The target is a type II toxin-antitoxin system YafO family toxin from Pseudomonas.

Target sequence: MTAVVLSRKLTIDLSTQFGAAAPYDFASEFQLWKNGGIGYGDTFGKNSLFARPPELVRLGMEKVHLETQADTARWNSMMDQGVTDPNAYTSNRVLVYSRLGDMQYQPFLLLQILDPGHAFMQDPSKVATLALFHEMERAAFAKRVIGDNWVVAGMP

Starting binder sequence: MTPKEILELQLAKARKKMQRIIAEKGDPKDFKPFKSMEDADKFEAKMKKLFDEAAKKKDEKAIEAVLEEVKKILKAMKKYLGFSPFSRKKQ

The two are predicted to dock like this:
């Protein structure tokens, strides 16, 4: 099963905004998306690797556009028209994540939702902070004890 | 993920969406695929049965057809519900 872990920040952000089940639901939605179990116009849209700066590229950081209330009507219209190009499904709310390829189970680390995403990514100091945050979360997860408050799916 | 794992997550998502349709829309008389949780339960059982039969025969095309059928239902539910956050706080 595709392994997923949420950063502790993302867990808190989703829980606070959408309730206690939201982090677990988001992990399972991500699992389905990565395996083609849901369509492009459902929750997840355009996905790409960061092309810059080097610190995010080195981490293998990826970004995927998330469906928002503002984009839903357009995304549904494109789904009705049979648009299969995932790059058509765009938004300004972006999940940033990476795959922790050196770890057992090679989990995807779902790091943070950026909203507004484009303004965040244009700010070099926020991008540098994001890279540091990724490494702090990776190190903390590597040292976790089973029963800690990490949200995981597809792994112990 | 295995095709069986994908199916289980898809069906769990479909069940949650049907529960939300009933809770938010009341009687879902104009949601054509299902009119009740009973219809959704019957669909789930049928998809599991078809999957098990296809898996026993190692019929990969039939397995893919089952997963695709559930994706069609999930798409219909998404369009019927409109925008829906990943989970909902109780009102």
């Amino acid at each position: 099963m595709t392994a997923v872990v949420l950063s502790r920040k993302l867990t808190i952000d989703l829980s606070t905004q959408f309730g206690a089940a939201a982090p677990y639901d988001f992990a399972s939605e991500f699992q389905l998306w990565k395996n083609g179990g849901i369509g492009y116009g459902d929750t997840f849209g355009k996905n790409s690797l960061f092309a810059r700066p080097p610190e995010l590229v080195r981490l293998g950081m990826e970004k995927v556009h998330l469906e928002t209330q503002a984009d839903t009507a357009r995304w549904n219209s494109m789904m009705d028209q049979g648009v299969t190009d995932p790059n058509a499904y765009t938004s300004n709310r972006v999940l940033v994540y990476s795959r922790l390829g050196d770890m057992q189970y090679q989990p995807f680390l779902l790091l943070q939702i950026l909203d507004p995403g484009h303004a965040f990514m244009q700010d070099p100091s926020k991008v540098a902070t994001l890279a540091l945050f990724h490494e702090m979360e990776r190190a903390a997860f590597a040292k976790r004890v089973i029963g800690d408050n990490w949200v995981v799916a597809g792994m112990p | 993920m295995t095709p069986k794992e994908i199916l289980e997550l898809q069906l769990a998502k479909a069940r949650k969406k049907m529960q939300r349709i009933i809770a938010e829309k009341g009687d879902p008389k104009d949601f054509k695929p299902f009119k009740s949780m009973e219809d959704a339960d019957k669909f789930e059982a049928k998809m599991k049965k078809l999957f098990d039969e296809a898996a026993k025969k190692k019929d990969e095309k039939a397995i893919e057809a089952v997963l695709e059928e559930v994706k069609k239902i999930l798409k219909a539910m998404k369009k019927y519900l409109g925008f829906s956050p990943f989970s909902r706080k109780k009102q």

All structures here are computed, so every effect on binding is a prediction rather than a measurement.

What happens when the starting binder, the first reference, receives L9W+F86R?

Result: Predicted binding is far weaker. In the reference, L9 in helix 1 rests against target Q31 and L32, and F86 in the C-terminal loop against target F26. The variant has no reliable pose. Added bulk or a charge at these nonpolar contacts could be responsible, but the two cannot be separated.

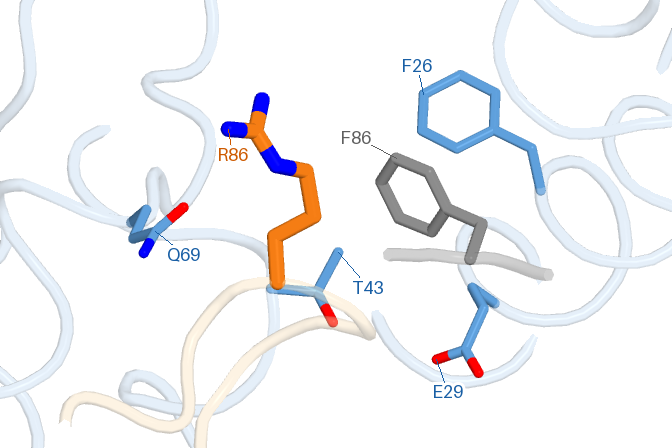
F86R near target F26, E29, T43 and Q69, with the variant overlaid on the earlier pose (old side chain gray, new orange, target blue). These views use one predicted model apiece and draw its polar contacts as dashes; the text follows the consensus of the predictions, so the two can differ.

How does M1L+I6V+L74M affect binding?

Result: The modelled interaction gets much weaker. At the binder's N-terminus, L1 keeps most of methionine's contacts but loses target T2. The shorter V6 in helix 1 only grazes target N35, while M74 in helix 3 gains packing against target I38. Looser packing near the N-terminus may contribute, though no mutation is isolated.

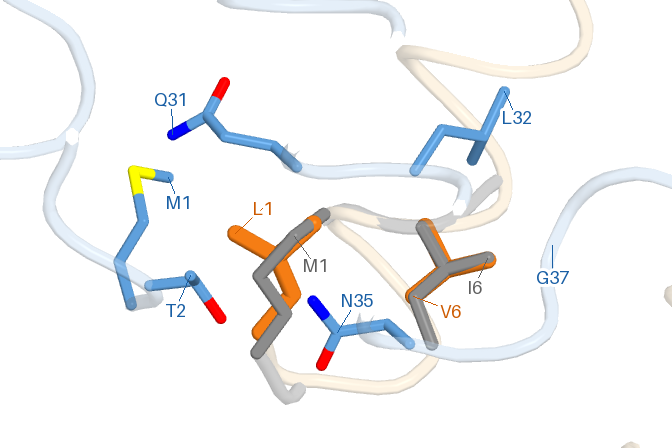
M1L and I6V beside target M1, T2, Q31, L32, N35 and G37.

What does L9M do?

Result: Predicted binding is about the same, and the reference stays. Methionine keeps leucine's contacts with target Q31 and L32 and adds S28, suggesting that either flexible nonpolar side chain fits.

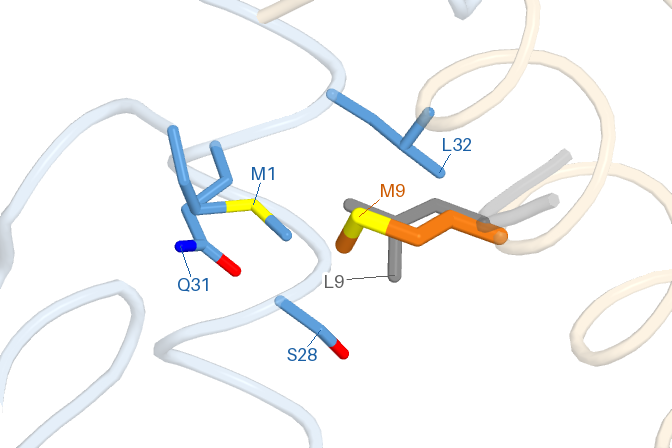
L9M with target M1, S28, Q31 and L32.

What follows from S87G+R88K in the C-terminal loop?

Result: The pair is expected to make little difference. Both original residues brush target F18, and S87 also D25. Neither replacement holds a steady contact, but there was apparently little to lose.

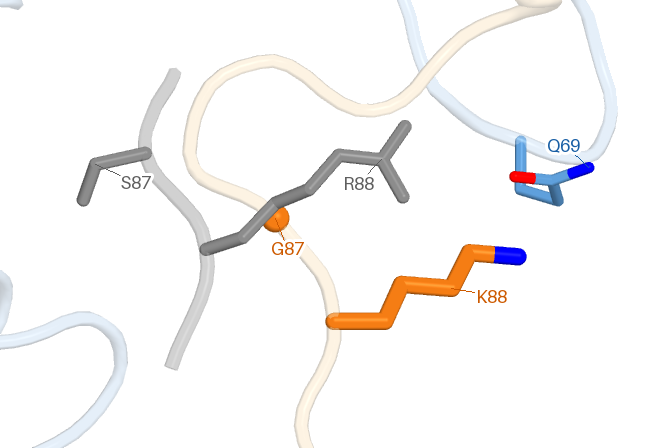
S87G and R88K near target Q69, with the old binder overlaid on the new pose.

How does the charge reversal K71E in helix 3 fare?

Result: It is predicted to diminish binding sharply. K71 hydrogen-bonds to the backbone of target G36 and lies against G37 and I38, whereas E71 merely skims target Y40. Lysine can donate a hydrogen bond to a backbone carbonyl and glutamate cannot, which likely explains much of the loss.

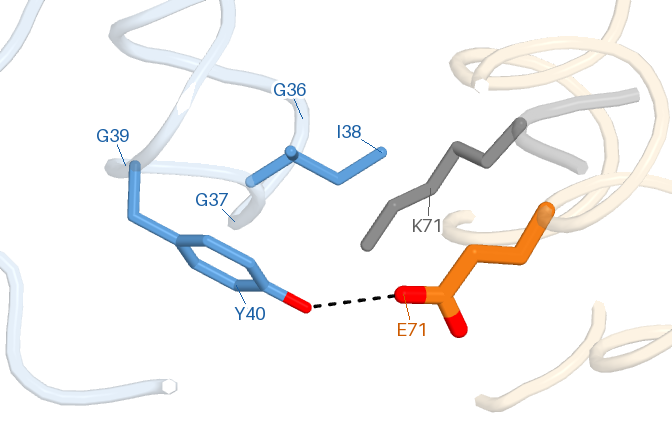
K71E beside target G36, G37, I38, G39 and Y40.

What is the effect of S87V?

Result: This variant is predicted to bind more tightly and becomes the reference. Serine made only glancing contact with target F18 and D25. Valine settles against target E67, T68 and Q69, taking over the latter two from binder F83. Its branched nonpolar side chain plausibly seats the loop better. Elsewhere, binder K17 gains a salt bridge to target D42.

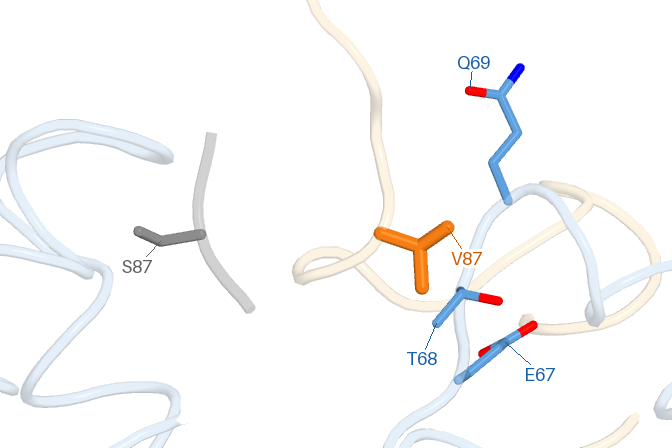
S87V with target E67, T68 and Q69, the old binder overlaid on the new pose.

What does E5I+Q10H do in helix 1?

Result: It is expected to hurt badly. E5 and Q10 hydrogen-bond to the backbone of target M1 and G37, respectively. I5 has no lasting contact, and H10 lies against target I38 instead. Binder M1 also loses its backbone bond to target N35. Losing these polar anchors probably matters, though each mutation's share is unknown.

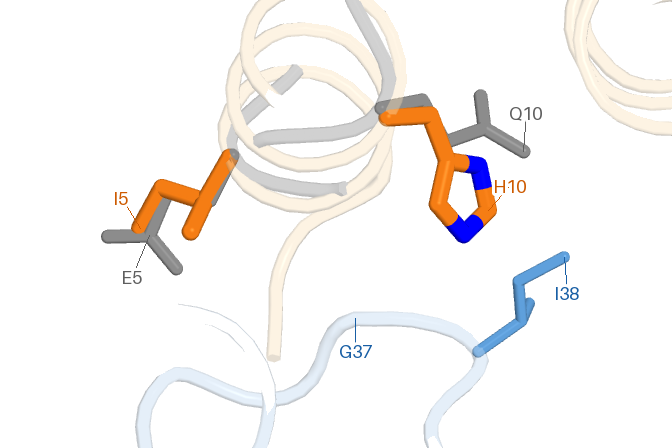
Q10H and E5I, with target G37 and I38 drawn and the old binder overlaid on the new pose.

How does L67K+F83H compare with the reference?

Result: Predicted binding is stronger, and both mutations carry forward. In helix 3, L67 had no steady target contact, while K67 reaches target G36, as does binder K71. In the loop, H83 touches target E67 and T72 as lightly as phenylalanine did. Added positive charge may suit this acidic target, but two hydrogen bonds disappear elsewhere, so the contacts explain the gain only partly.

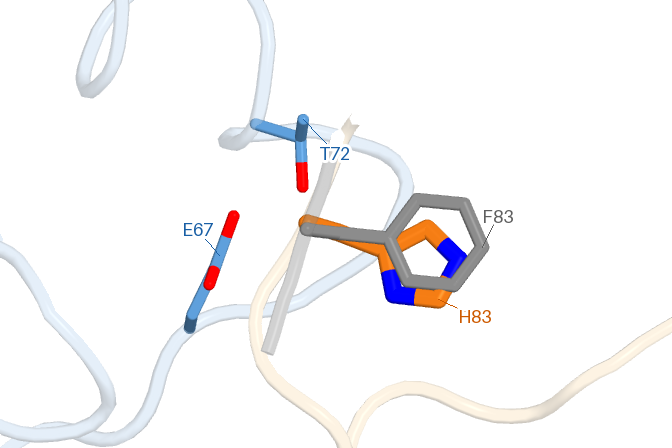
F83H near target E67 and T72.

What happens with K13L+P85L+K90V?

Result: The modelled interaction gets stronger, making this the new reference. In helix 1, L13 gives up lysine's salt bridge to target E29 and hydrogen bonds to D25 and S28, but still packs against E29 and L32. In the loop, L85 remains peripheral near target F18, and V90 loses a faint contact with target Q69. Leucine may cover target L32 without the cost of burying a charge, although no single mutation can be credited.

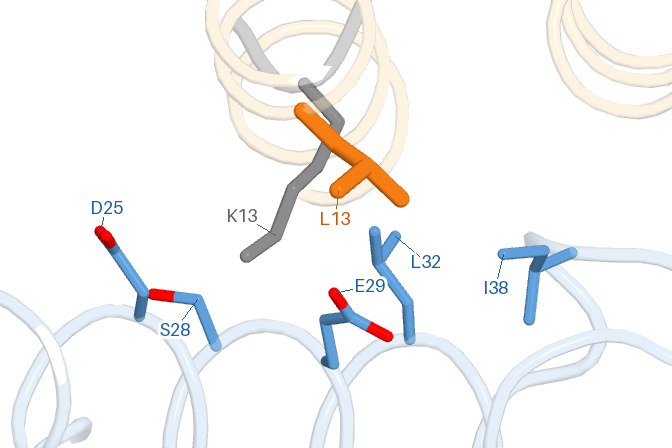
K13L among target D25, S28, E29, L32 and I38.

What does L74I change in helix 3?

Result: Predicted binding is essentially unchanged. Leucine grazes target G37, I38 and D42, while isoleucine packs more closely on I38, to no evident benefit.

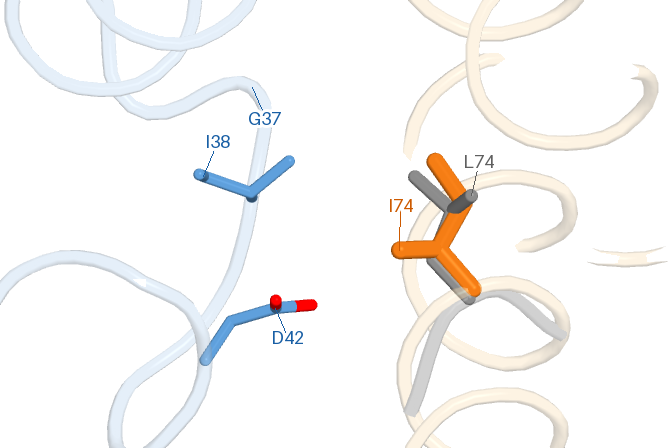
L74I beside target G37, I38 and D42.

How does Q10N+K78A fare?

Result: The variant is predicted to bind far more weakly. Binder Q10 normally bonds to the backbone of target G37. K78, in helix 3, forms a salt bridge with target E67, hydrogen-bonds to N76 and the G41 backbone, and lies against D42 and M79. No dependable pose emerges for the variant. Asparagine may fall short and alanine cannot make lysine's bonds, so either could be responsible.

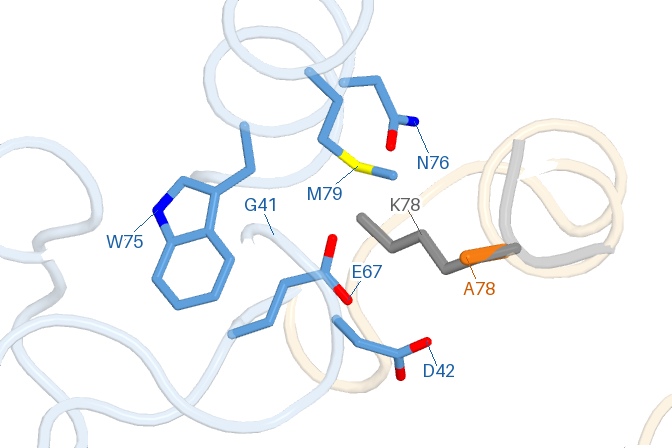
K78A with target G41, D42, E67, W75, N76 and M79, the variant overlaid on the earlier pose.

What comes of R88P in the loop?

Result: It is expected neither to help nor to hurt. Arginine only skims target F18 and Q69, while proline nestles against F18 and R93. The position seems tolerant.

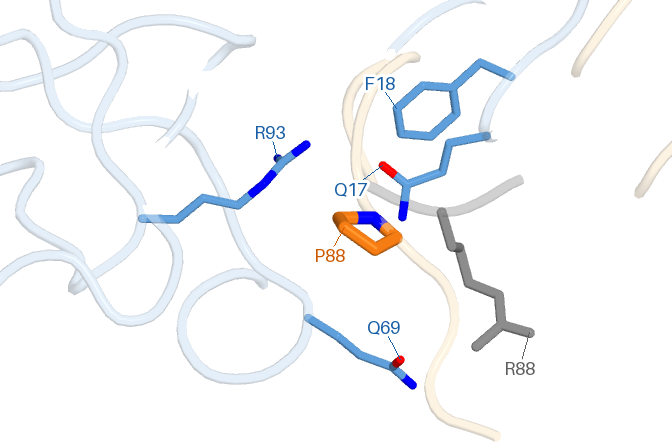
R88P near target Q17, F18, Q69 and R93.

What about S84G in the same loop?

Result: The modelled interaction stays about level. Glycine loses serine's packing on target D42 and T43 and its side-chain hydrogen bond to E67, but keeps the backbone bond to E67. That bond, with a new one from binder G82 to target T72, may suffice.

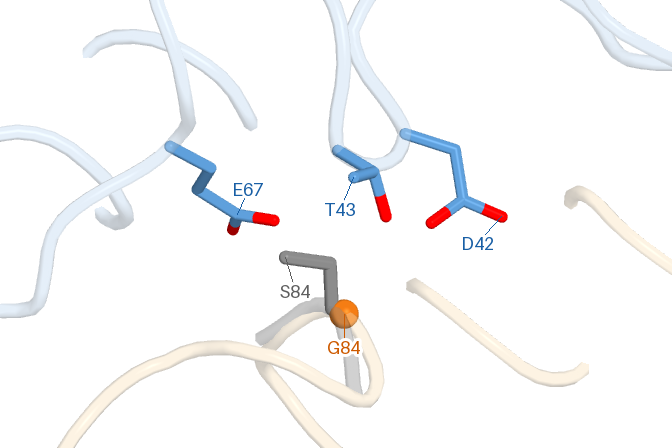
S84G with target D42, T43 and E67.

How does I6Q in helix 1 affect binding?

Result: Predicted binding hardly moves. Glutamine trades isoleucine's contact with target N35 for one with G37, suggesting that this position need not be hydrophobic.

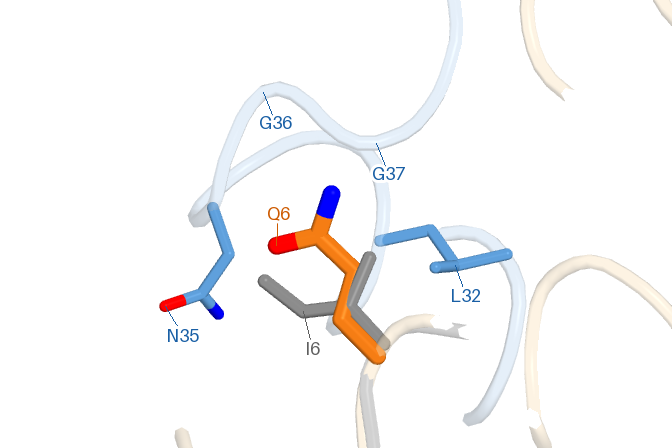
I6Q beside target L32, N35, G36 and G37.

What does L13K+L74I+L85V do?

Result: It is predicted to diminish binding. K13 forms salt bridges with target E29 and D42, I74 packs on target I38, and V85 retains only a slight touch on target F18. Binder S84 loses its packing on target D42. Since L74I alone was neutral, the loss probably traces to position 13, position 85 or both, despite the added salt bridges.

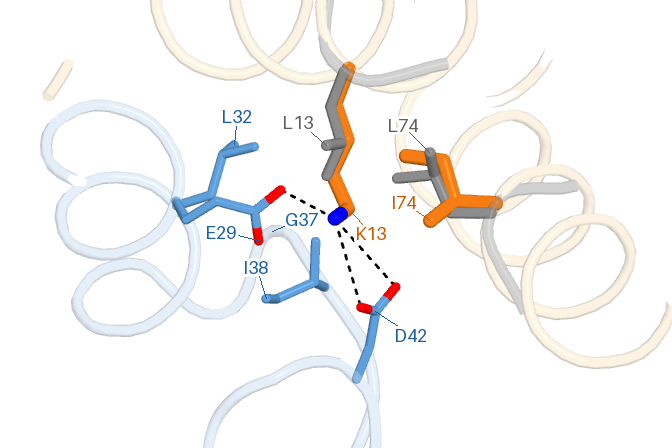
L13K and L74I with target E29, L32, G37, I38 and D42.

The best design carries K13L+L67K+F83H+P85L+S87V+K90V and is predicted to bind far more tightly than the starting binder.

Its sequence: MTPKEILELQLALARKKMQRIIAEKGDPKDFKPFKSMEDADKFEAKMKKLFDEAAKKKDEKAIEAVKEEVKKILKAMKKYLGHSLFVRKVQ

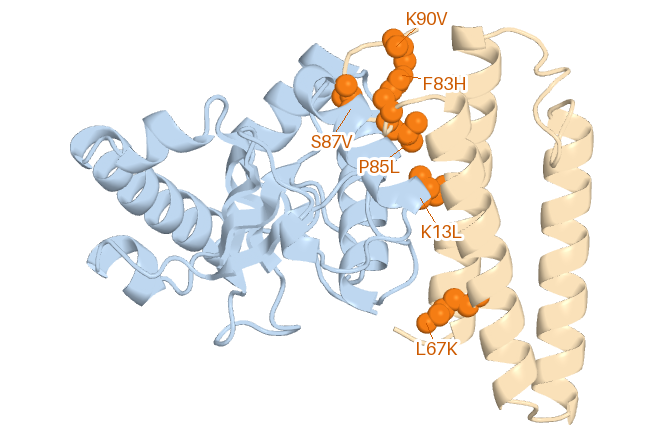
The final complex, with the target pale blue, the binder pale orange and side chains that differ from the start as orange spheres.

Against this target, the predictions favor nonpolar packing supported by well-placed hydrogen-bond donors. In binder helix 1, that means leucine or methionine at 9 against target Q31 and L32, glutamine at 10 reaching the target G37 backbone, and probably leucine at 13. Binder K16 and K17 pair with target D25 and D42. In helix 3, K71 bonds to the target G36 backbone, while K78 and K79 pair with target E67 and D80. In the binder's loop, F86 sits against target F18, A22 and F26, and valine at 87 suits the target's E67 to Q69 stretch.

Binder positions 6, 74, 84 and 88 accept some substitutions with little predicted effect. The predictions argue against an acidic residue at 71 and, less certainly because these mutations came in groups, against tryptophan at 9, arginine at 86, replacing Q10 or truncating K78. Extra contacts or salt bridges alone do not ensure stronger predicted binding.